The target is a DUF1636 domain-containing protein from Alphaproteobacteria, and the binder is a 64-residue miniprotein.

Target sequence: MHTTLSICITCGMKQRDEQGNKLPNPESEKLAAATTTLLADTDIKVRLVRCISICDTPIAWALQHPQKHTSSFAPATTAEDLAATARAYHASPASKLPKKDMPPAIAPTIISRIPPTE
Starting binder sequence: SSTPFGGSPEMVKDPELMMDVAREIVEMKDPERSIRVHAHMIGMEVEDFAKAVAPYIKAVKEDS

A model of the two together, with the target as the first chain:
């Protein structure tokens, strides 16, 4: 089972393509690339997603694992903080990562924590 | 229907899960935003989730 780090690509974007879809935020792409590089020694998967419904505080991101709370955050800080949080989440035996185990800039950015349904 | 985060509207039928979520919501500096995000992550209309979680939010506040 994998830990997944999701970064929203539509946060802060007003421009749309011909099909009406928001264009990707280049800052989200840069953040995802940097975070992927920092996590390259792990099996944590970094992915881009189109919407987390936190568009008024760019950039939104989330951590999920089938056995743990899915946690969402906004705004994103640095790739270093995202990676450190993801490592702590991945290594933690707790379903809900304790706030004291997060970088100090991350804990105040929590928006939601959904308990696992299985 | 499922979401990209694997959540389900069926969560609202489990009182222990709803109390857990309600405790998270009341700790947020913007609880209404947190309600909207929780609804999105489980694939539920915001108005429907807000109604479902309201009694749990009330219970958490009265217990503190």
């Amino acid at each position: 089972m994998h830990t997944t780090l999701s970064i929203c690509i539509t946060c802060g974007m007003k421009q749309r393509d011909e099909q009406g879809n928001k264009l990707p935020n280049p800052e989200s792409e840069k953040l995802a690339a940097a975070t992927t590089t920092l996590l390259a020694d792990t099996d944590i998967k970094v992915r881009l997603v189109r919407c987390i419904s936190i568009c008024d505080t760019p950039i939104a991101w989330a951590l999920q694992h089938p056995q743990k709370h899915t946690s969402s955050f906004a705004p994103a800080t640095t790739a270093e903080d995202l990676a450190a949080t993801a490592r702590a989440y991945h290594a933690s035996p707790a379903s809900k990562l304790p706030k004291k185990d997060m970088p100090p800039a991350i804990a105040p950015t929590i928006i939601s924590r959904i308990p696992p349904t299985e | 229907s499922s979401t990209p985060f694997g959540g389900s509207p069926e969560m609202v039928k489990d009182p222990e899960l709803m109390m857990d979520v309600a405790r998270e919501i009341v700790e947020m500096k913007d609880p209404e935003r947190s309600i909207r995000v929780h609804a999105h992550m489980i694939g539920m209309e915001v108005e429907d989730f807000a109604k479902a979680v309201a009694p749990y939010i009330k219970a958490v506040k009265e217990d503190s």

Every structure and every verdict on binding here is computed, read from modelled complexes and how favorable their interfaces look, and none of it is measured.

Begin on helix 2 of the binder, where L17 packs on the target's P115. The mutation is L17->Q. Suppose I claim that this mutant and the parent sequence bind about equally: true or false? True, the prediction puts them about level, and the parent sequence stays as it was. Q17 still packs on P115, perhaps because the carbon part of its side chain can stand in for leucine's.

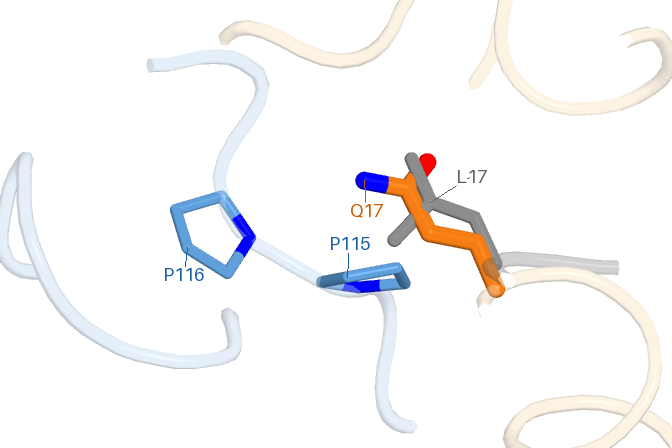
L17->Q on the binder, with the old side chain in gray, the new one in orange and the target's P115 and P116 in blue. Only one of the repeated predictions is pictured each time, with dashes for its possible hydrogen bonds; the text counts only contacts that most of the models share.

Now take two mutations together, P4->E in the N-terminal loop and H38->N on helix 3. P4 makes a backbone hydrogen bond to the target's R47. H38 packs on S112 and I114 and hydrogen-bonds to the backbone of R113. True or false: the pair makes a weaker binder? False, it is predicted to be far stronger, and both mutations join the parent sequence. E4 keeps the backbone bond to R47, adds one to Q64 and forms a salt bridge with R47; N38 hydrogen-bonds to S112 and still packs on I114. Opposite charges meeting at R47 probably help, but the two mutations can't be credited separately.

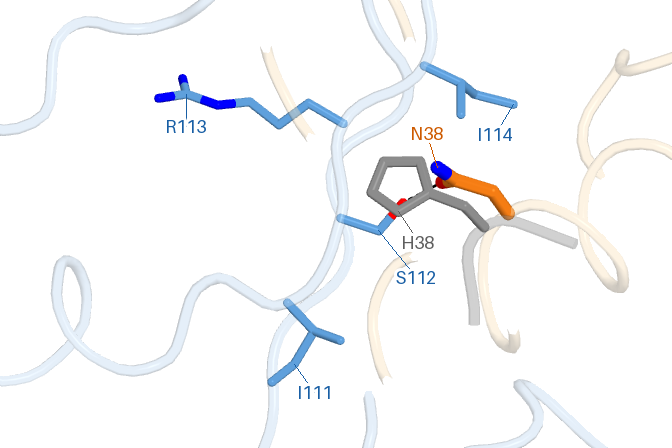
H38->N on the binder, beside the target's I111, S112, R113 and I114.

What if position 4 changes again, E4->R, along with V37->L on helix 3? E4 has the contacts just described, and V37 packs on the target's I54, I111 and S112. Should we prioritize this mutant? No, its predicted binding falls far below the parent sequence, which stands. R4 keeps only the backbone bond to R47, while L37 actually touches more, adding I52 and S72. A likely culprit is the positive charge now facing R47, though L37 may share the blame.

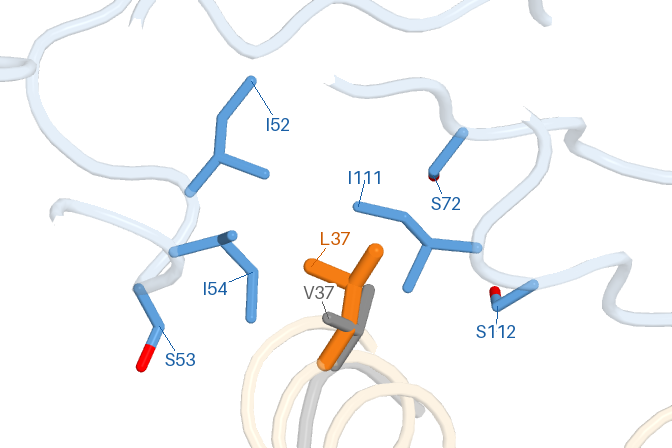
V37->L on the binder, with the target's I52, S53, I54, S72, I111 and S112.

Back to helix 2, where V21 packs on the target's P115. The mutation is V21->I. Does it make the binder stick better? No, predicted binding stays roughly where it was, and V21 is kept. I21 packs on the same proline; one greasy side chain has replaced another, which probably explains the small effect.

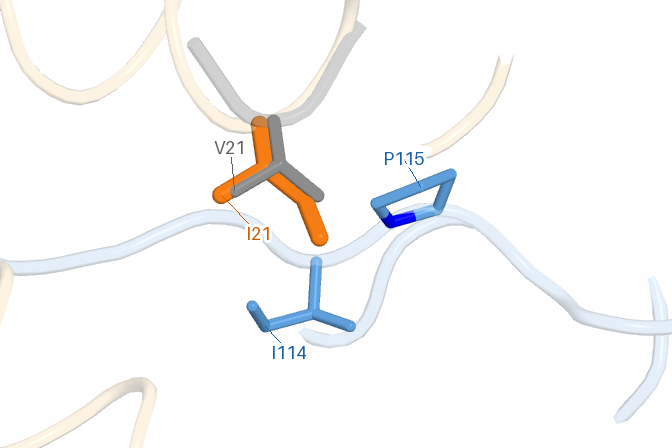
V21->I on the binder, near the target's I114 and P115.

K29 sits in the loop after helix 2, only grazing the target's P108. With K29->S, do mutant and parent sequence bind about equally, true or false? True, as far as the models can tell, and K29 stays. S29 has no lasting contact with the target. Little was there to lose, so a small effect is unsurprising.

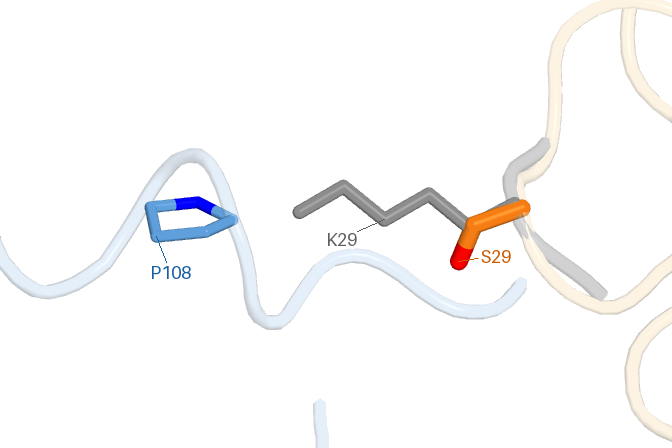
K29->S on the binder, with the target's P108.

Next come F5->M and E24->R. In the loop, F5 packs on the target's I52 and makes a backbone hydrogen bond to Q64. On helix 2, E24 forms salt bridges with K96 and R113. Is the double mutant a weaker binder, true or false? True, it is predicted to be far weaker, and neither mutation is kept. The model can't settle on a reliable placement for it, so there are no new contacts to read. R24 would bring positive charge towards K96 and R113, a plausible problem, but losing the aromatic ring of F5 could matter too.

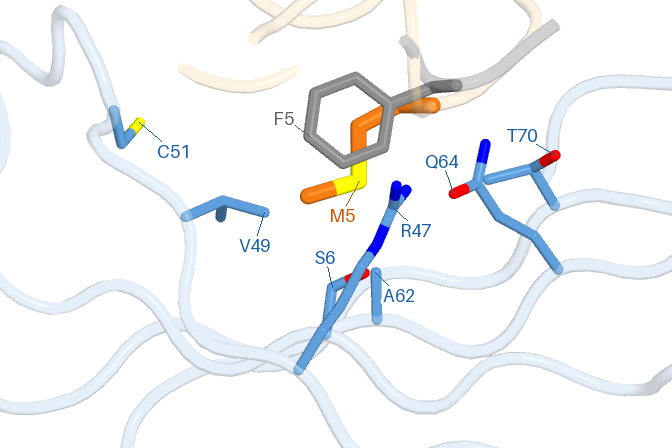
F5->M on the binder, with the target's S6, R47, V49, C51, A62, Q64 and T70.

Try E24->R again, now with E4->K. E4 pairs with the target's R47, and E24 with K96 and R113. Would you prioritize this one? No, predicted binding drops a long way, and the parent sequence is unchanged. Again the modelled placement is unreliable. Both mutations swap a negative charge for a positive one beside basic target residues, so repulsion is a reasonable suspicion, with the two shares unresolved.

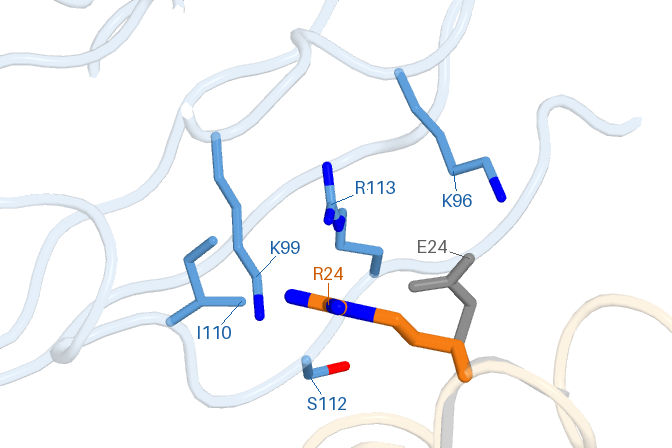
E24->R, laid onto the earlier design's pose, with the target's K96, K99, I110, S112 and R113.

What about a milder change at 24, E24->T, combined with R33->A on helix 3? E24 keeps its two salt bridges in the parent sequence; R33 hydrogen-bonds to the target's T57 and packs on I111. Does this pair improve binding? No, it is predicted to bind worse, and both mutations are dropped. T24 packs on S112 and R113 but has no charge to offer, and A33 only brushes I111. Lost charge pairing at 24 may be the reason, though R33 changed as well.

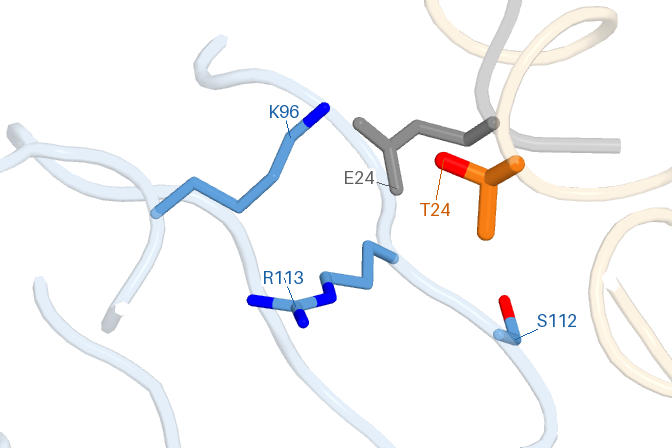
E24->T on the binder, with the target's K96, S112 and R113.

Now E4->D and D20->Y. E4 still holds the target's R47, while D20, on helix 2, hydrogen-bonds to H69 and packs on P115. Equal to the parent sequence, true or false? False, the mutant is predicted to be far worse, and it goes no further. No trustworthy placement emerges. D4 keeps the negative charge, so charge sign at 4 can't be the explanation; its shorter reach or the bulk of Y20 might be.

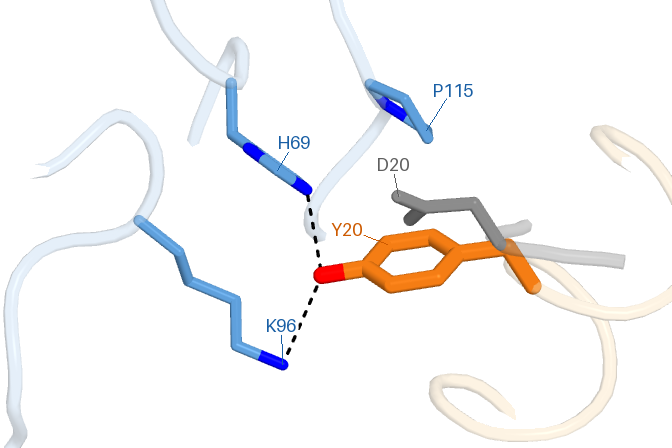
D20->Y on the binder, with the target's H69, K96 and P115.

G7, in the N-terminal loop, has no lasting contact with the target. Consider G7->L alone. True or false: it weakens the binder? False, the prediction is a far stronger binder, and L7 joins E4 and N38 in the parent sequence. L7 packs on the target's I114. A greasy side chain meeting a greasy residue, where there was no side chain before, is the likely gain.

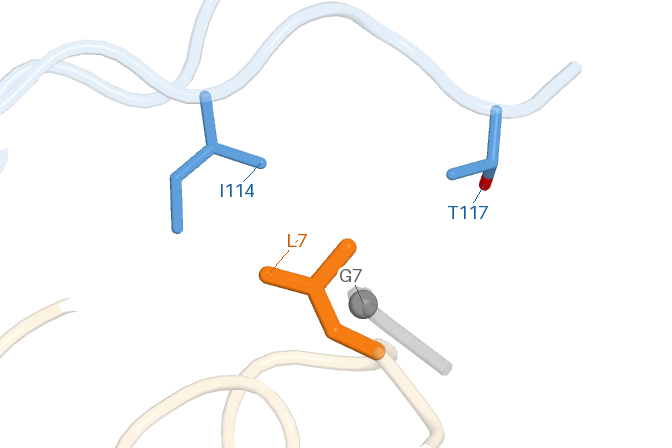
G7->L on the binder, with the target's I114 and T117.

With that parent sequence, test D20->S and R33->E. D20 packs on the target's P115; R33 has a salt bridge with D56, a hydrogen bond to T57 and packing on I111. Is this mutant worth prioritizing? There is no particular reason to, since predicted binding is about unchanged, and the parent sequence stays. S20 still packs on P115 and E33 on I111. E33 can't pair with D56, since both are negative, so that salt bridge may count for little; the contacts don't settle it.

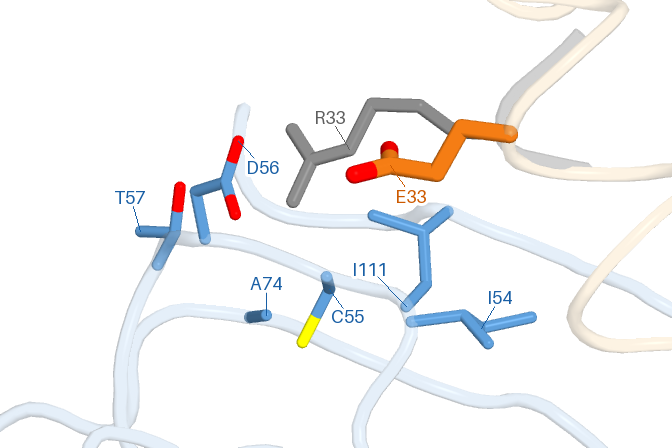
R33->E on the binder, with the target's I54, C55, D56, T57, A74 and I111.

Return to V37, which now packs on the target's I54 and S112, and make it V37->I. Does the binder stick better? No, it is predicted to hold about as well as before, and V37 remains. I37 reaches I52, I54, S72 and I111, but F5 loses its packing on I52. Gains and losses may simply cancel.

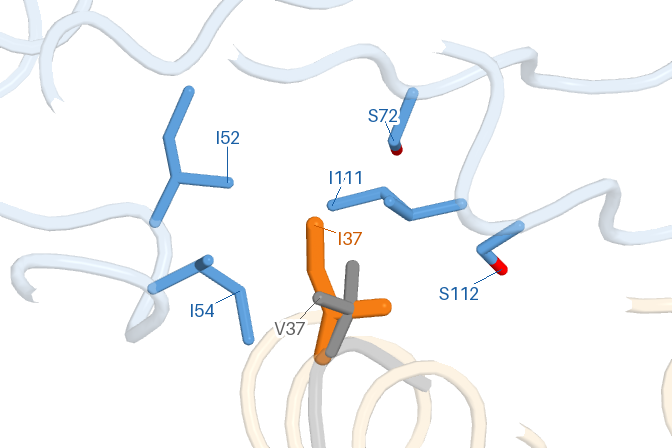
V37->I on the binder, with the target's I52, I54, S72, I111 and S112.

Two more on helix 3: S34->Y and H40->N. S34 hydrogen-bonds to the backbone of the target's I111. H40 does the same to C51 and packs on C51, I52 and S53. Do mutant and parent sequence bind equally, true or false? False, the mutant is predicted to bind worse, and both residues are retained. Y34 packs on I111 and S112 and bonds to the backbone of R113, but N40 has no lasting contact. The smaller N40 leaving its patch bare is the likelier cost, though the pair isn't separated.

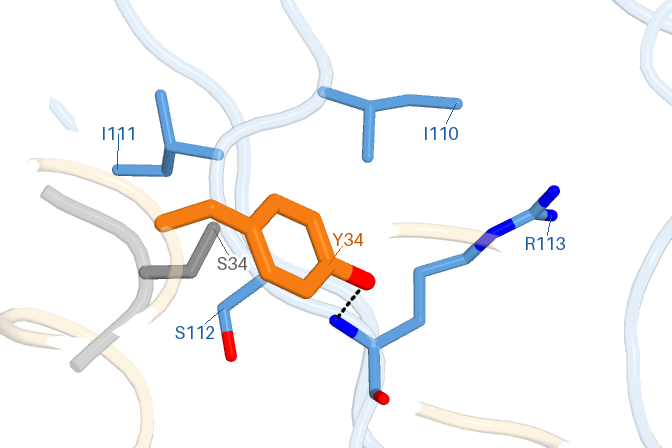
S34->Y on the binder, with the target's I110, I111, S112 and R113.

Now L7->I with S34->L. L7 packs on the target's I114, and S34 bonds to the backbone of I111. A weaker binder, true or false? True, and by a wide margin in the prediction, so neither is adopted. I7 still packs on I114. L34 packs on S112 but, having no polar group in its side chain, can't replace the hydrogen bond. That may be the main loss, though the new shape at 7 isn't excluded.

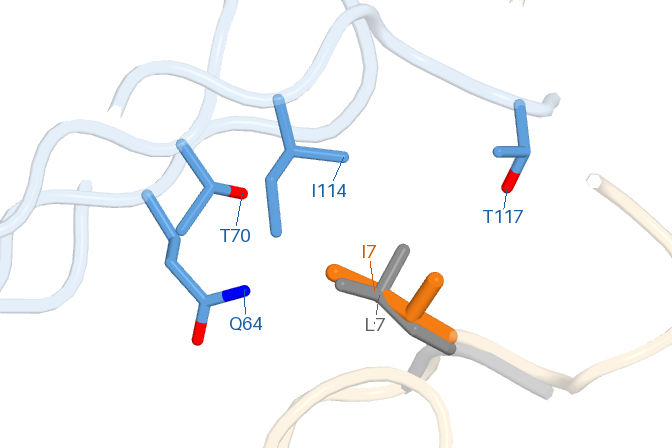
L7->I on the binder, with the target's Q64, T70, I114 and T117.

R36, on helix 3, comes only marginally near the target's S53. Should R36->E be prioritized? Nothing argues for it: predicted binding is about the same, and R36 stays. E36 is just as marginal, now near I54. Even a reversed charge seems to matter little where contact is this thin.

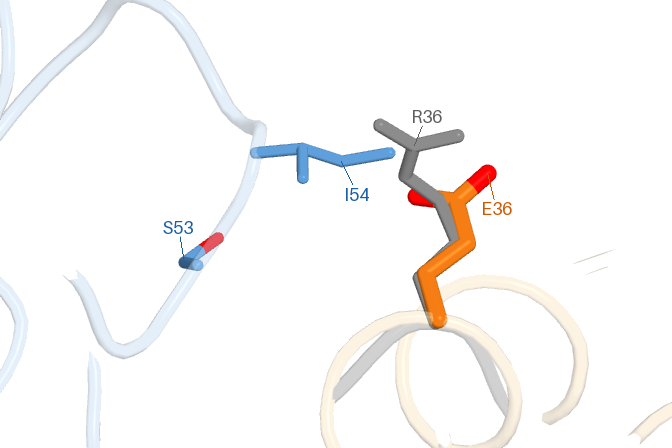
R36->E on the binder, with the target's S53 and I54.

On helix 1, M11 packs on the target's I114 and T117. Does M11->H improve binding? No, the mutant is predicted to be worse, and M11 is kept. H11 holds both contacts and even adds a hydrogen bond to the backbone of P115, so the contacts don't explain the drop. Histidine's greater polarity against I114 is one possibility.

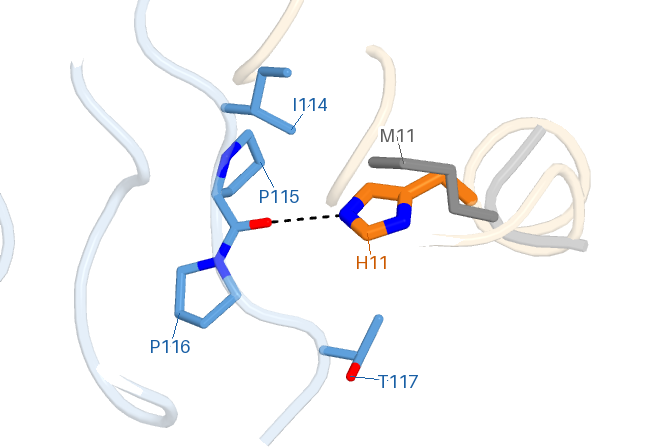
M11->H on the binder, with the target's I114, P115, P116 and T117.

Consider L17->M and M28->L. L17 packs on the target's P115 and T117; M28, in the loop after helix 2, packs on I110, I111, S112 and R113. About equal to the parent sequence, true or false? True, by prediction, and the parent sequence stands. M17 keeps both contacts, while L28 keeps only I110 and S112. All these side chains are greasy, which probably limits the change.

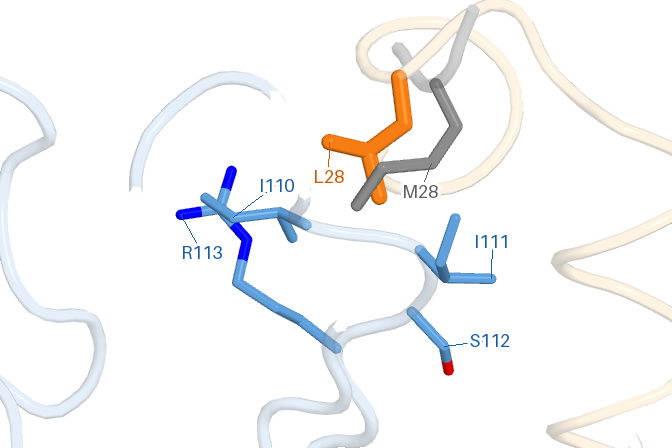
M28->L on the binder, with the target's I110, I111, S112 and R113.

M41, on helix 3, packs on the target's T70 and I114. True or false: M41->W makes a weaker binder? False, but it isn't stronger either; predicted binding barely shifts, and M41 stays. W41 packs on I52, A62, Q64, T70 and I114 and hydrogen-bonds to S72. Meanwhile E4 loses its backbone bond to R47, which may offset the larger aromatic surface.

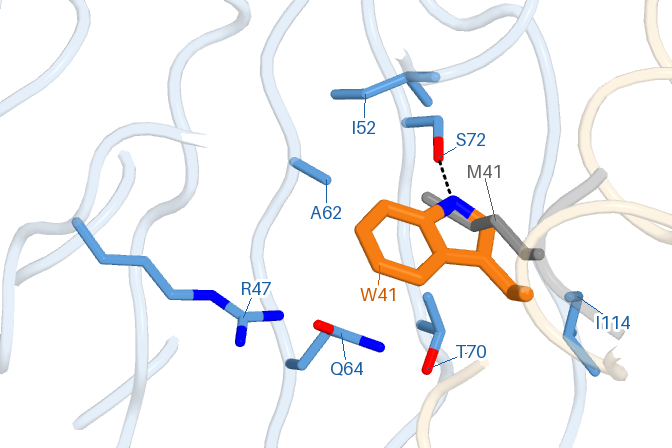
M41->W on the binder, with the target's R47, I52, A62, Q64, T70, S72 and I114.

So which design comes out ahead? The one carrying P4->E, H38->N and G7->L, predicted to bind far better than the starting binder.

Best design sequence: SSTEFGLSPEMVKDPELMMDVAREIVEMKDPERSIRVNAHMIGMEVEDFAKAVAPYIKAVKEDS

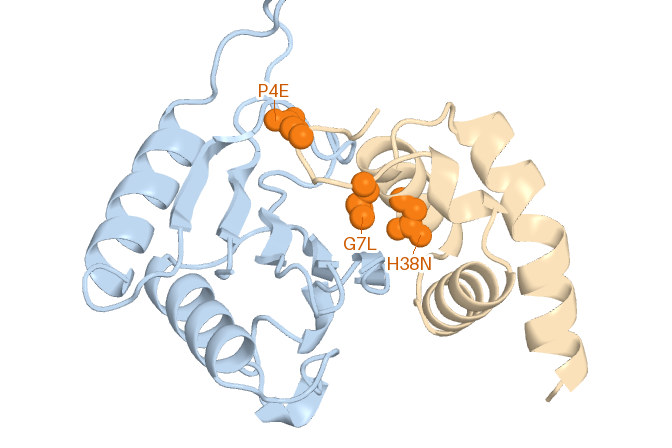
The whole complex, with the target in pale blue, the binder in pale orange and the side chains that differ from the start as orange spheres.

What does this target want from a binder? The predictions favor negative charge facing its basic residues: E at 4, near R47, and E at 24, near K96 and R113. Every replacement tried at either position came out worse, though always with a partner mutation. At 7 they favor a greasy side chain against I114; leucine's gain over glycine is the clearest single effect here, and isoleucine remains doubtful.

Greasy residues also suit 17, 21, 28, 37 and 41, around P115, the I110 to I114 strand and T70. Most swaps there change little, and 17 even tolerates Q. The exception, L at 37, came with a charge reversal at 4. M is favored over H at 11. F5 is best kept, on weaker evidence, since its only test included E24->R.

On helix 3, the predictions favor a small polar S at 34, bonding to the backbone of I111, and H at 40, covering C51 to S53, though neither was tested alone. N at 38 arrived with E4, so its own share is unknown. Positions 29 and 36 look permissive, and the D20->S and R33->E pair cost nothing. Above all, avoid positive charge at 4 and 24, and don't count on extra contacts alone: W41 gained several without any predicted benefit.